# A nanobody against a DUF4412 protein, swap by swap

Our target was a DUF4412 domain-containing protein from Weeksellaceae. The site spanned strands, helices, a loop with aromatic residues and a proline-rich tail.

Here is the target: MKNIFLLLTFILGFTSYAQKVELENFQLTSYDINSSDKIEFSSYSTIDKNGMLNVYINGYKTETYYSYQLNDAEIKSINKLGKEDLENFIAKRQLDPNHFYAGNRNYISFQKNGKKKEICFILPLMNSEFSEVLKMLEKTIYSQQNVAKISKFDIDFNKLQIDILKQNQIDNYLPQKQLPPPPMSR

And here is the starting nanobody: QVQLVESGGGLVQPGGSLRLSCAASGFTFSEYYHLIIGWFRQAPGQGLEAVAAIKWLTGTTYYADSVKGRFTISRDNSKNTLYLQMNSLRAEDTAVYYCAAIIYDIDDDDGDYDYWGQGTLVTVSS

A model of the two together, with the target as the first chain:
């Protein structure tokens, strides 16, 4: 009786407290497009169903691989991206003419209920609901607090480049190449 | 407090070379993942022109067409310093050269911040 009750409580408790990532095969890539139309990768992150974040950062002459266990609140935040079509998170499709965006381009893909969802974006064009999730992810990725350094893991950069270039044909409102910073009058 | 200080300007004959430096204090550039730092110039009676820039994280460089092949931007992370090597200088390169750092702060809904140095004068004349 006591062990059966403990087992049932444990199963129900895990289901209630052990938040799962509802987005399958989640990846977030930060990148640029150079003047030869080649993708230059800044970072690549994956999240498994248990909320283990695996990160690659391409620093100048330094490459870093690490992992971080997302907590239940962070996992709940990520799951919000699966509640709508990703295009519904776009707030605007143009920067102001004098706005220079110093950040990177981003590519997200995942599966939800057997359907692949993906978008290329820059944060200034996204709504607040999306941006709050991505702010949390970017802070986690780049702060490197409470992380475990891991060995190099394989990344299929050729496939990733093909996928990004294909998705850029759909998200065709993003800047096509990065130019020198605008004059100080901004 | 952030400060950018340019040095290395001066008078040089056409075809000559100069090396500009921009030393930063008050923060470390490598702590920013969305930092572009570069050189801008202003000739007398003209607007500002972007000359060269570098993405600090990746080392990706950008050049204005007017300086490509003659100017080289570089950095030294250990010295928190940006450089501009200017070769084959021409009279039209005469300007005040400014170092500027442009940071996208993901926490600020207004977007980018910028910090500017006071400038260093480059005069290319006989």
């Amino acid at each position: 009786m006591k062990n059966i009750f403990l087992l049932l409580t444990f199963i129900l408790g895990f289901t209630s407290y052990a938040q799962k990532v509802e987005l399958e095969n989640f990846q977030l890539t930060s990148y640029d497009i150079n003047s030869s139309d080649k993708i230059e990768f800044s970072s690549y992150s994956t999240i498994d169903k248990n909320g283990m974040l695996n990160v690659y950062i391409n620093g100048y002459k330094t490459e870093t691989y690490y992992s971080y266990q997302l907590n239940d609140a962070e996992i709940k935040s990520i799951n919000k991206l699966g509640k709508e079509d990703l295009e519904n998170f776009i707030a605007k499709r143009q920067l102001d003419p004098n706005h220079f965006y110093a950040g990177n381009r981003n590519y997200i893909s995942f599966q939800k209920n057997g359907k692949k969802k993906e978008i290329c974006f820059i944060l200034p064009l996204m709504n607040s609901e999306f941006s709050e999730v991505l702010k949390m992810l970017e802070k986690t990725i780049y702060s490197q607090q409470n992380v475990a350094k891991i060995s190099k893991f394989d990344i299929d950069f050729n496939k990733l480049q093909i996928d990004i270039l294909k998705q850029n044909q759909i998200d065709n409102y993003l800047p096509q190449k990065q130019l020198p910073p605008p004059p100080m009058s901004r | 407090q952030v400060q950018l200080v340019e040095s290395g300007g001066g008078l040089v004959q056409p075809g000559g070379s100069l090396r500009l430096s921009c030393a930063a204090s008050g923060f470390t550039f490598s702590e920013y993942y969305h930092l572009i730092i570069g050189w801008f110039r202003q000739a007398p009676g003209q607007g500002l022109e972007a000359v060269a820039a570098i993405k600090w994280l990746t080392g990706t460089t950008y050049y204005a067409d007017s300086v490509k092949g003659r100017f080289t931007i570089s950095r030294d992370n250990s010295k928190n310093t940006l450089y501009l090597q200017m070769n084959s200088l021409r009279a039209e390169d005469t300007a005040v050269y400014y170092c500027a750092a442009i940071i996208y702060d993901i926490d600020d809904d207004d977007g980018d911040y910028d910090y500017w140095g006071q400038g260093t004068l480059v005069t290319v004349s006989s």

Every structure and binding outcome here was computed, and none was checked by experiment. Numbering runs sequentially along each chain, not by an antibody scheme. Swaps were always in the binder, and each candidate was compared with the reference, the best design up to that point.

## CDR1 and CDR3 at the aromatic loop

We began with I36Y + D112F. Binder I36 rested on target F100 and A102, while D112 only grazed that loop. The predicted annotation was roughly affinity-neutral, so the starting design remained the reference. Y36 contacted target P180, F112 met target F100, and binder Y33 gained a hydrogen bond to the target's S143 backbone. Gains and losses may have cancelled.

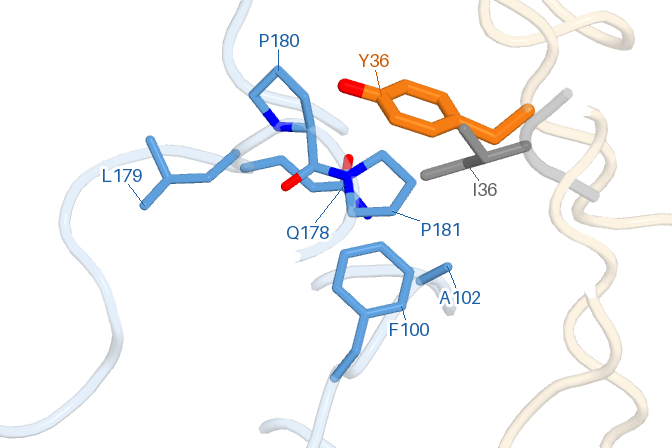
I36Y, with the old side chain gray, the new one orange and target residues, including F100, A102 and P180, blue. Each close-up shows one of several predicted models, with close polar atoms joined by dashes; some don't hold up in repeat predictions, and the text doesn't count them.

Next came I36H + I106E. Binder I36 lay on the aromatic loop, and I106 against target L123, K135 and E138. Benchmarked against the reference, this candidate ranked far lower for predicted binding and was dropped. No reliable pose emerged, but polar groups plausibly suited these packing sites poorly.

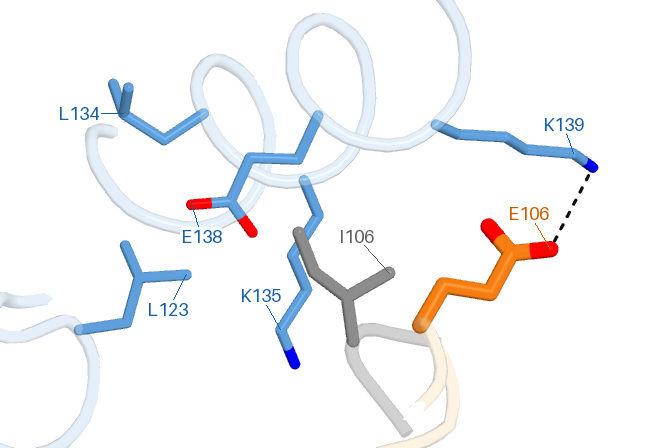
I106E beside target L123, K135 and E138.

T60H + I106Q replaced the same isoleucine and a threonine that hydrogen-bonded to target E40. When introduced, the pair severely impaired modelled binding and was discarded. The binder could not be placed with confidence. Glutamine is uncharged, so lost hydrophobic packing might explain both results at 106, though neither swap was tested alone.

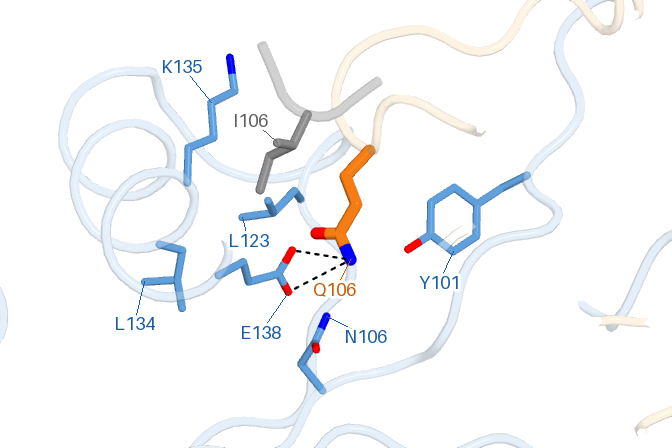
I106Q among target L123, L134, K135 and E138.

## Around the target's tyrosines

In Y33T + G59M, the outgoing tyrosine had leaned on target Y142 and hydrogen-bonded to its backbone, while the glycine had brushed target Y60. Our calculations indicated that the pair was about neutral toward complex formation, and the reference stood. T33 kept the packing without the bond. Binder M59 and N77 met target Y60, and binder K68 bonded to the target's S35 backbone, perhaps compensating.

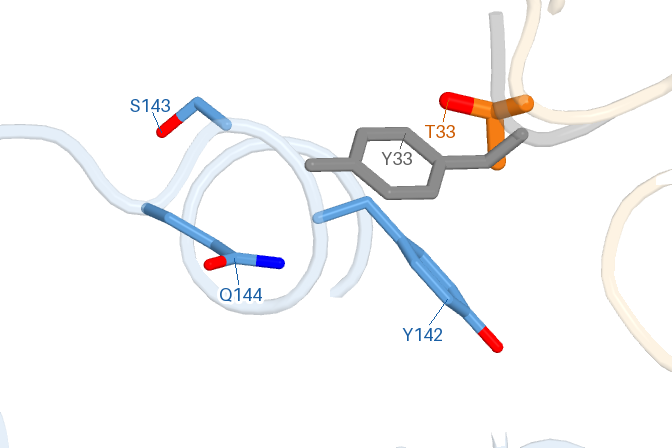
Y33T near target Y142, S143 and Q144.

## CDR2 and CDR3 across the loop, strands and tail

Y62S + Y104F changed a pair of tyrosines: Y62 lay along target Q178 and L179, and Y104 against target Y101, A102, G103 and P124. With these swaps, affinity was expected to fall sharply, and neither was kept. The pose was uncertain; losing the ring at 62 or the hydroxyl at 104 could have been responsible.

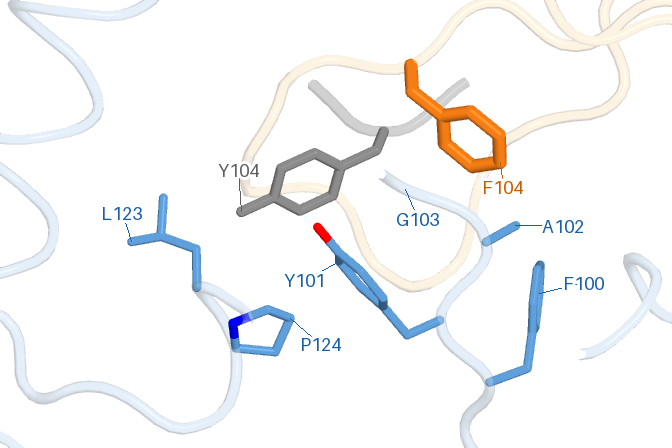
Y104F beside target Y101, A102, G103 and P124.

L57S + Y104H altered that loop-facing tyrosine and a leucine whose backbone hydrogen-bonded to that of target Y60. The computed annotation was affinity-reducing, so the reference held. There was no dependable pose to inspect, but both replacements offered less nonpolar surface.

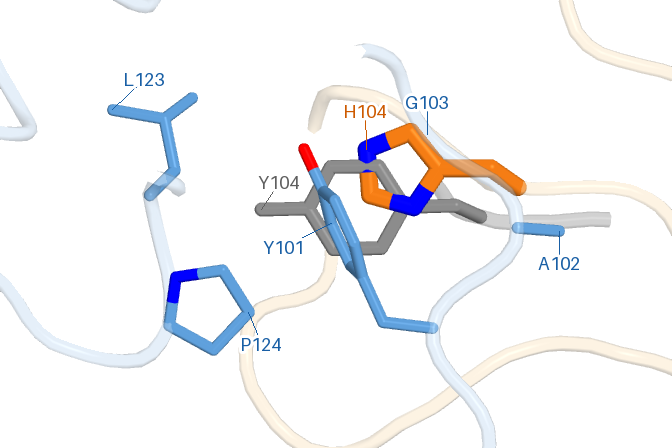
Y104H near target Y101, G103 and P124.

Then came K55Y + T60K. Binder K55 formed a salt bridge with target D32 and a hydrogen bond with target N104, and T60 bonded to target E40. Against the reference, the candidate ranked far lower for predicted binding and was set aside. Its placement was unresolved. Possibly a lysine at 60 could not replace the charge pairing at 55.

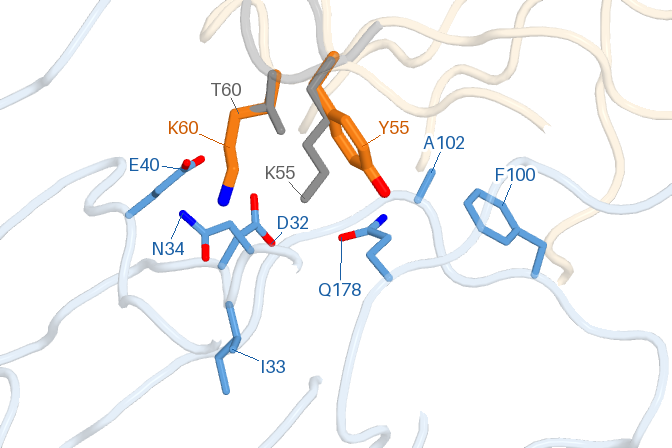
K55Y + T60K laid onto the earlier design's pose, with target D32, N34 and E40.

Y104L + D112E replaced the ring on the target's aromatic loop and lengthened an aspartate that skimmed it. In this binder, the pair greatly impaired predicted binding and was rejected. No trustworthy pose resulted. Since the charge at 112 was preserved, the missing ring seemed the likelier cause.

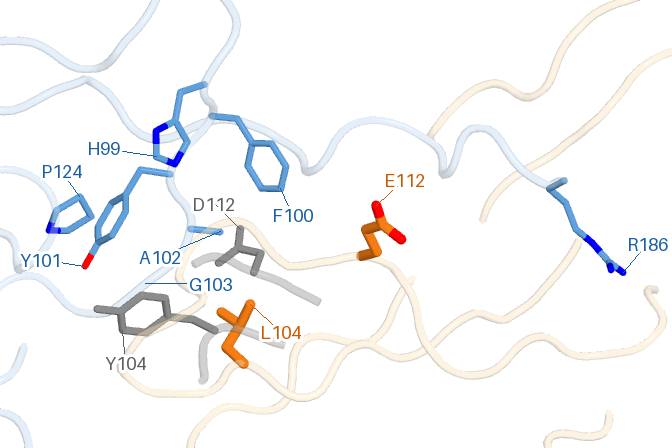
Y104L + D112E along target H99 to G103.

I36F + Y104L combined that tyrosine's removal with a swap of the isoleucine on target F100 and A102. Our calculations indicated that this strongly disfavored complex formation, and the reference stayed. The geometry was again uncertain, but suspicion grew around the recurring Y104L.

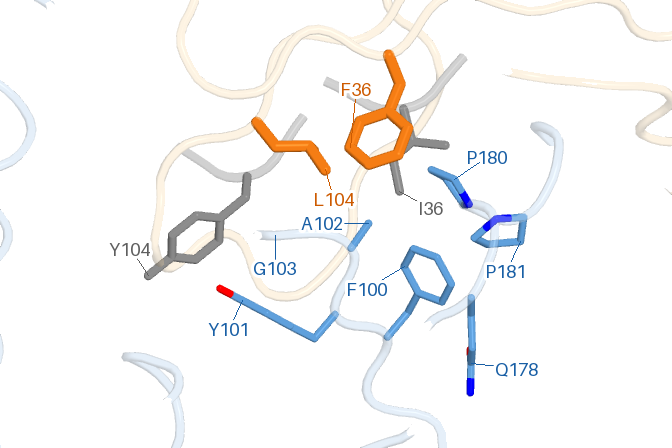
I36F + Y104L with target F100, Y101, A102 and P180.

Y62T + Y104R revisited the tyrosines on the target's tail and aromatic loop. In that event, affinity was predicted to drop steeply, so neither swap survived. Without a credible pose, we could only infer that at least one of these surfaces preferred tyrosine.

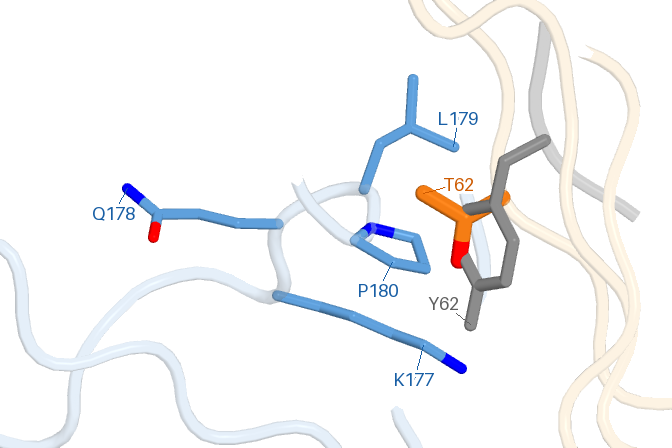
Y62T beside target K177, Q178 and L179.

Y62D + D107L removed the tail-facing ring and an aspartate salt-bridged to target K139. Its predicted annotation was affinity-reducing, and it was not retained. D62 touched target L179 but no longer Q178, L107 settled against target K135, and binder I36 lost target F100. The new packing apparently did not repay those losses and the missing salt bridge.

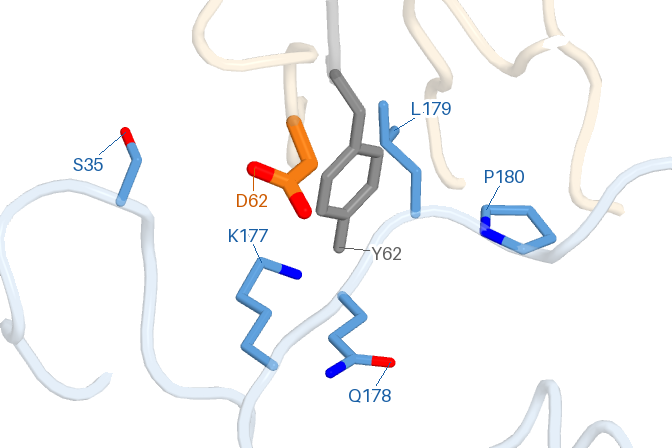
Y62D with target S35, Q178 and L179.

## The CDR2 tip and position 36

In L57M + T58F, the leucine had made the backbone bond to target Y60, and the threonine had touched target S42. Benchmarked against the reference, this candidate ranked higher for predicted binding and replaced it. M57 preserved the bond, while F58 spanned target S42 and Y142. Binder T60 gained contact with target D32, although binder D109 lost its salt bridge to target K135. The ring's longer reach may have helped, but the swaps came together.

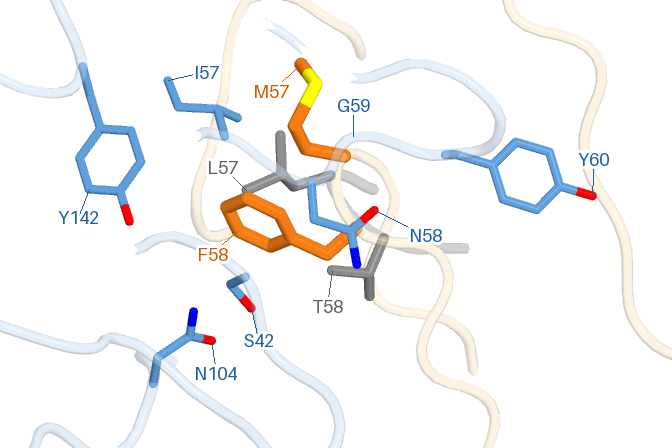
L57M + T58F among target S42, Y60 and Y142.

I36F then came alone, at the isoleucine contacting target F100 and A102. When introduced, it improved modelled binding and was carried forward. F36 kept the same partners, and binder D109 regained its salt bridge. A larger hydrophobic group probably filled the space better, which also pointed to Y104L as the liability in their earlier pairing.

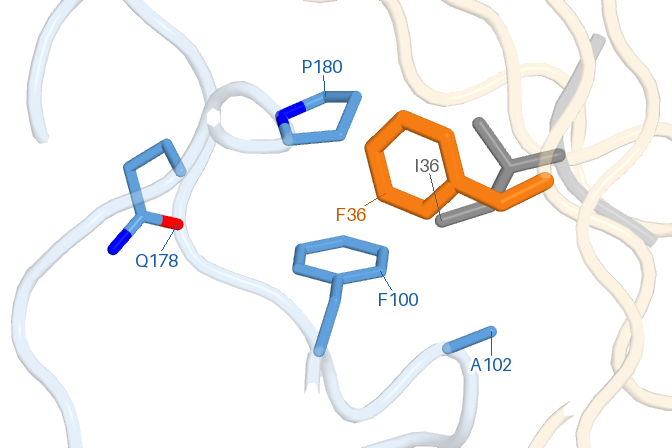
I36F beside target F100, A102 and P180.

M57F + T61I changed the methionine backbone-bonded to target Y60 and a threonine at the fringe of target N34 and S35. Our calculations indicated that the pair favored complex formation, making this the new reference. F57 retained the bond and added packing against target I57 and G59, while I61 remained peripheral. The ring was the likelier contributor, though it was not isolated.

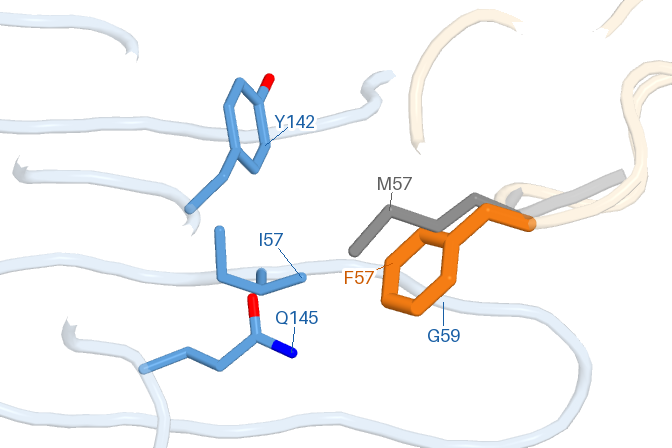
M57F with target I57, G59 and Y142.

F36L + F58T removed the ring on target F100 and the ring spanning target S42 and Y142. With these swaps, affinity was expected to decrease, so both phenylalanines stayed. L36 touched target F100 and P180, but T58 no longer reached target Y142. This suggested that aromatic bulk mattered at one or both positions.

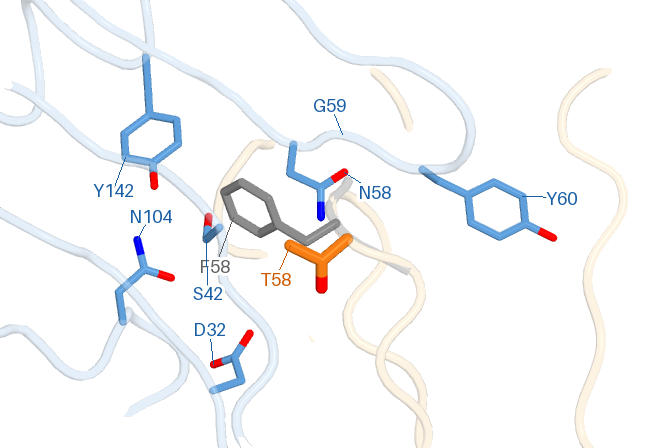
F58T near target S42 and Y142.

## The flanks of CDR3

In I102V + D112H, the isoleucine had by now packed against target F100 and A102, and the aspartate had hydrogen-bonded to the latter's backbone. The computed annotation was affinity-enhancing, and both swaps were kept. V102 retained target F100, while H112 only skirted target N98 and M184. Binder Y33 shifted its hydrogen bond from target Y142 to Q144, H34 traded target G103 for Y142, and D109 lost its salt bridge. These contacts did not clearly explain the gain.

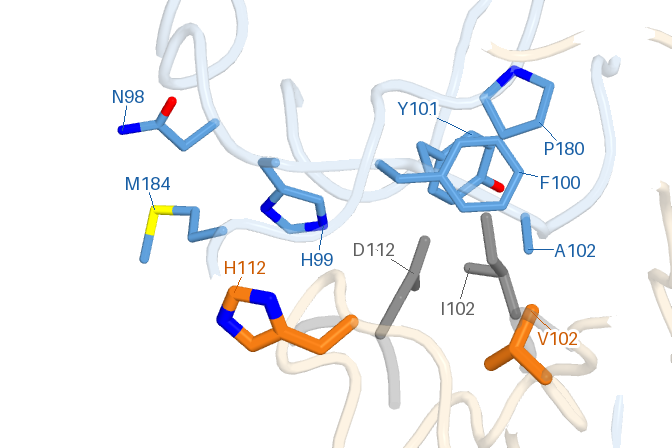
I102V + D112H with target N98, F100, A102 and M184.

## The whole interface

The best design carried I36F + L57F + T58F + T61I + I102V + D112H. It ranked far above the start for predicted binding, with a confidently modelled interface.

Its sequence was: QVQLVESGGGLVQPGGSLRLSCAASGFTFSEYYHLFIGWFRQAPGQGLEAVAAIKWFFGTIYYADSVKGRFTISRDNSKNTLYLQMNSLRAEDTAVYYCAAVIYDIDDDDGHYDYWGQGTLVTVSS

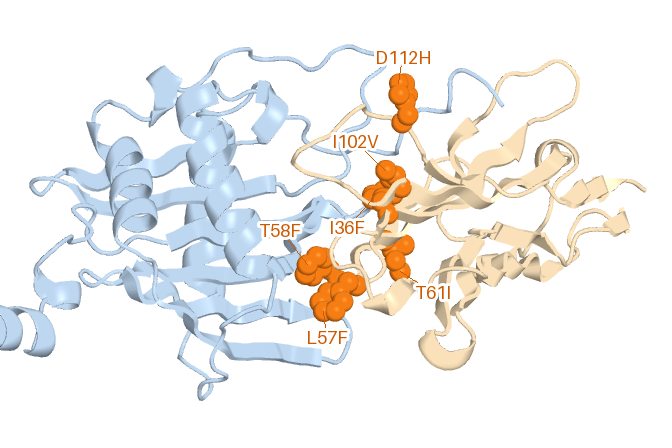
The final complex, with the target pale blue, the binder pale orange and side chains that differ from the start as orange spheres.

So what did this target want? The predictions favored phenylalanine at binder position 36 against target F100, the only swap supported on its own. They also favored designs with aromatic rings at 57 and 58, covering the target's strands and Y142, and accommodated valine at 102 with histidine at 112.

The favored designs kept binder Y104 on the aromatic loop, hydrophobic I106 against the helices and Y62 by the tail. They also kept polar pairings: binder K55 with target D32, T60 with target E40, and D107 with target K139. The predictions argued against replacing Y104, shrinking Y62, making 106 polar or disrupting those pairings, although each of these warnings came from paired swaps.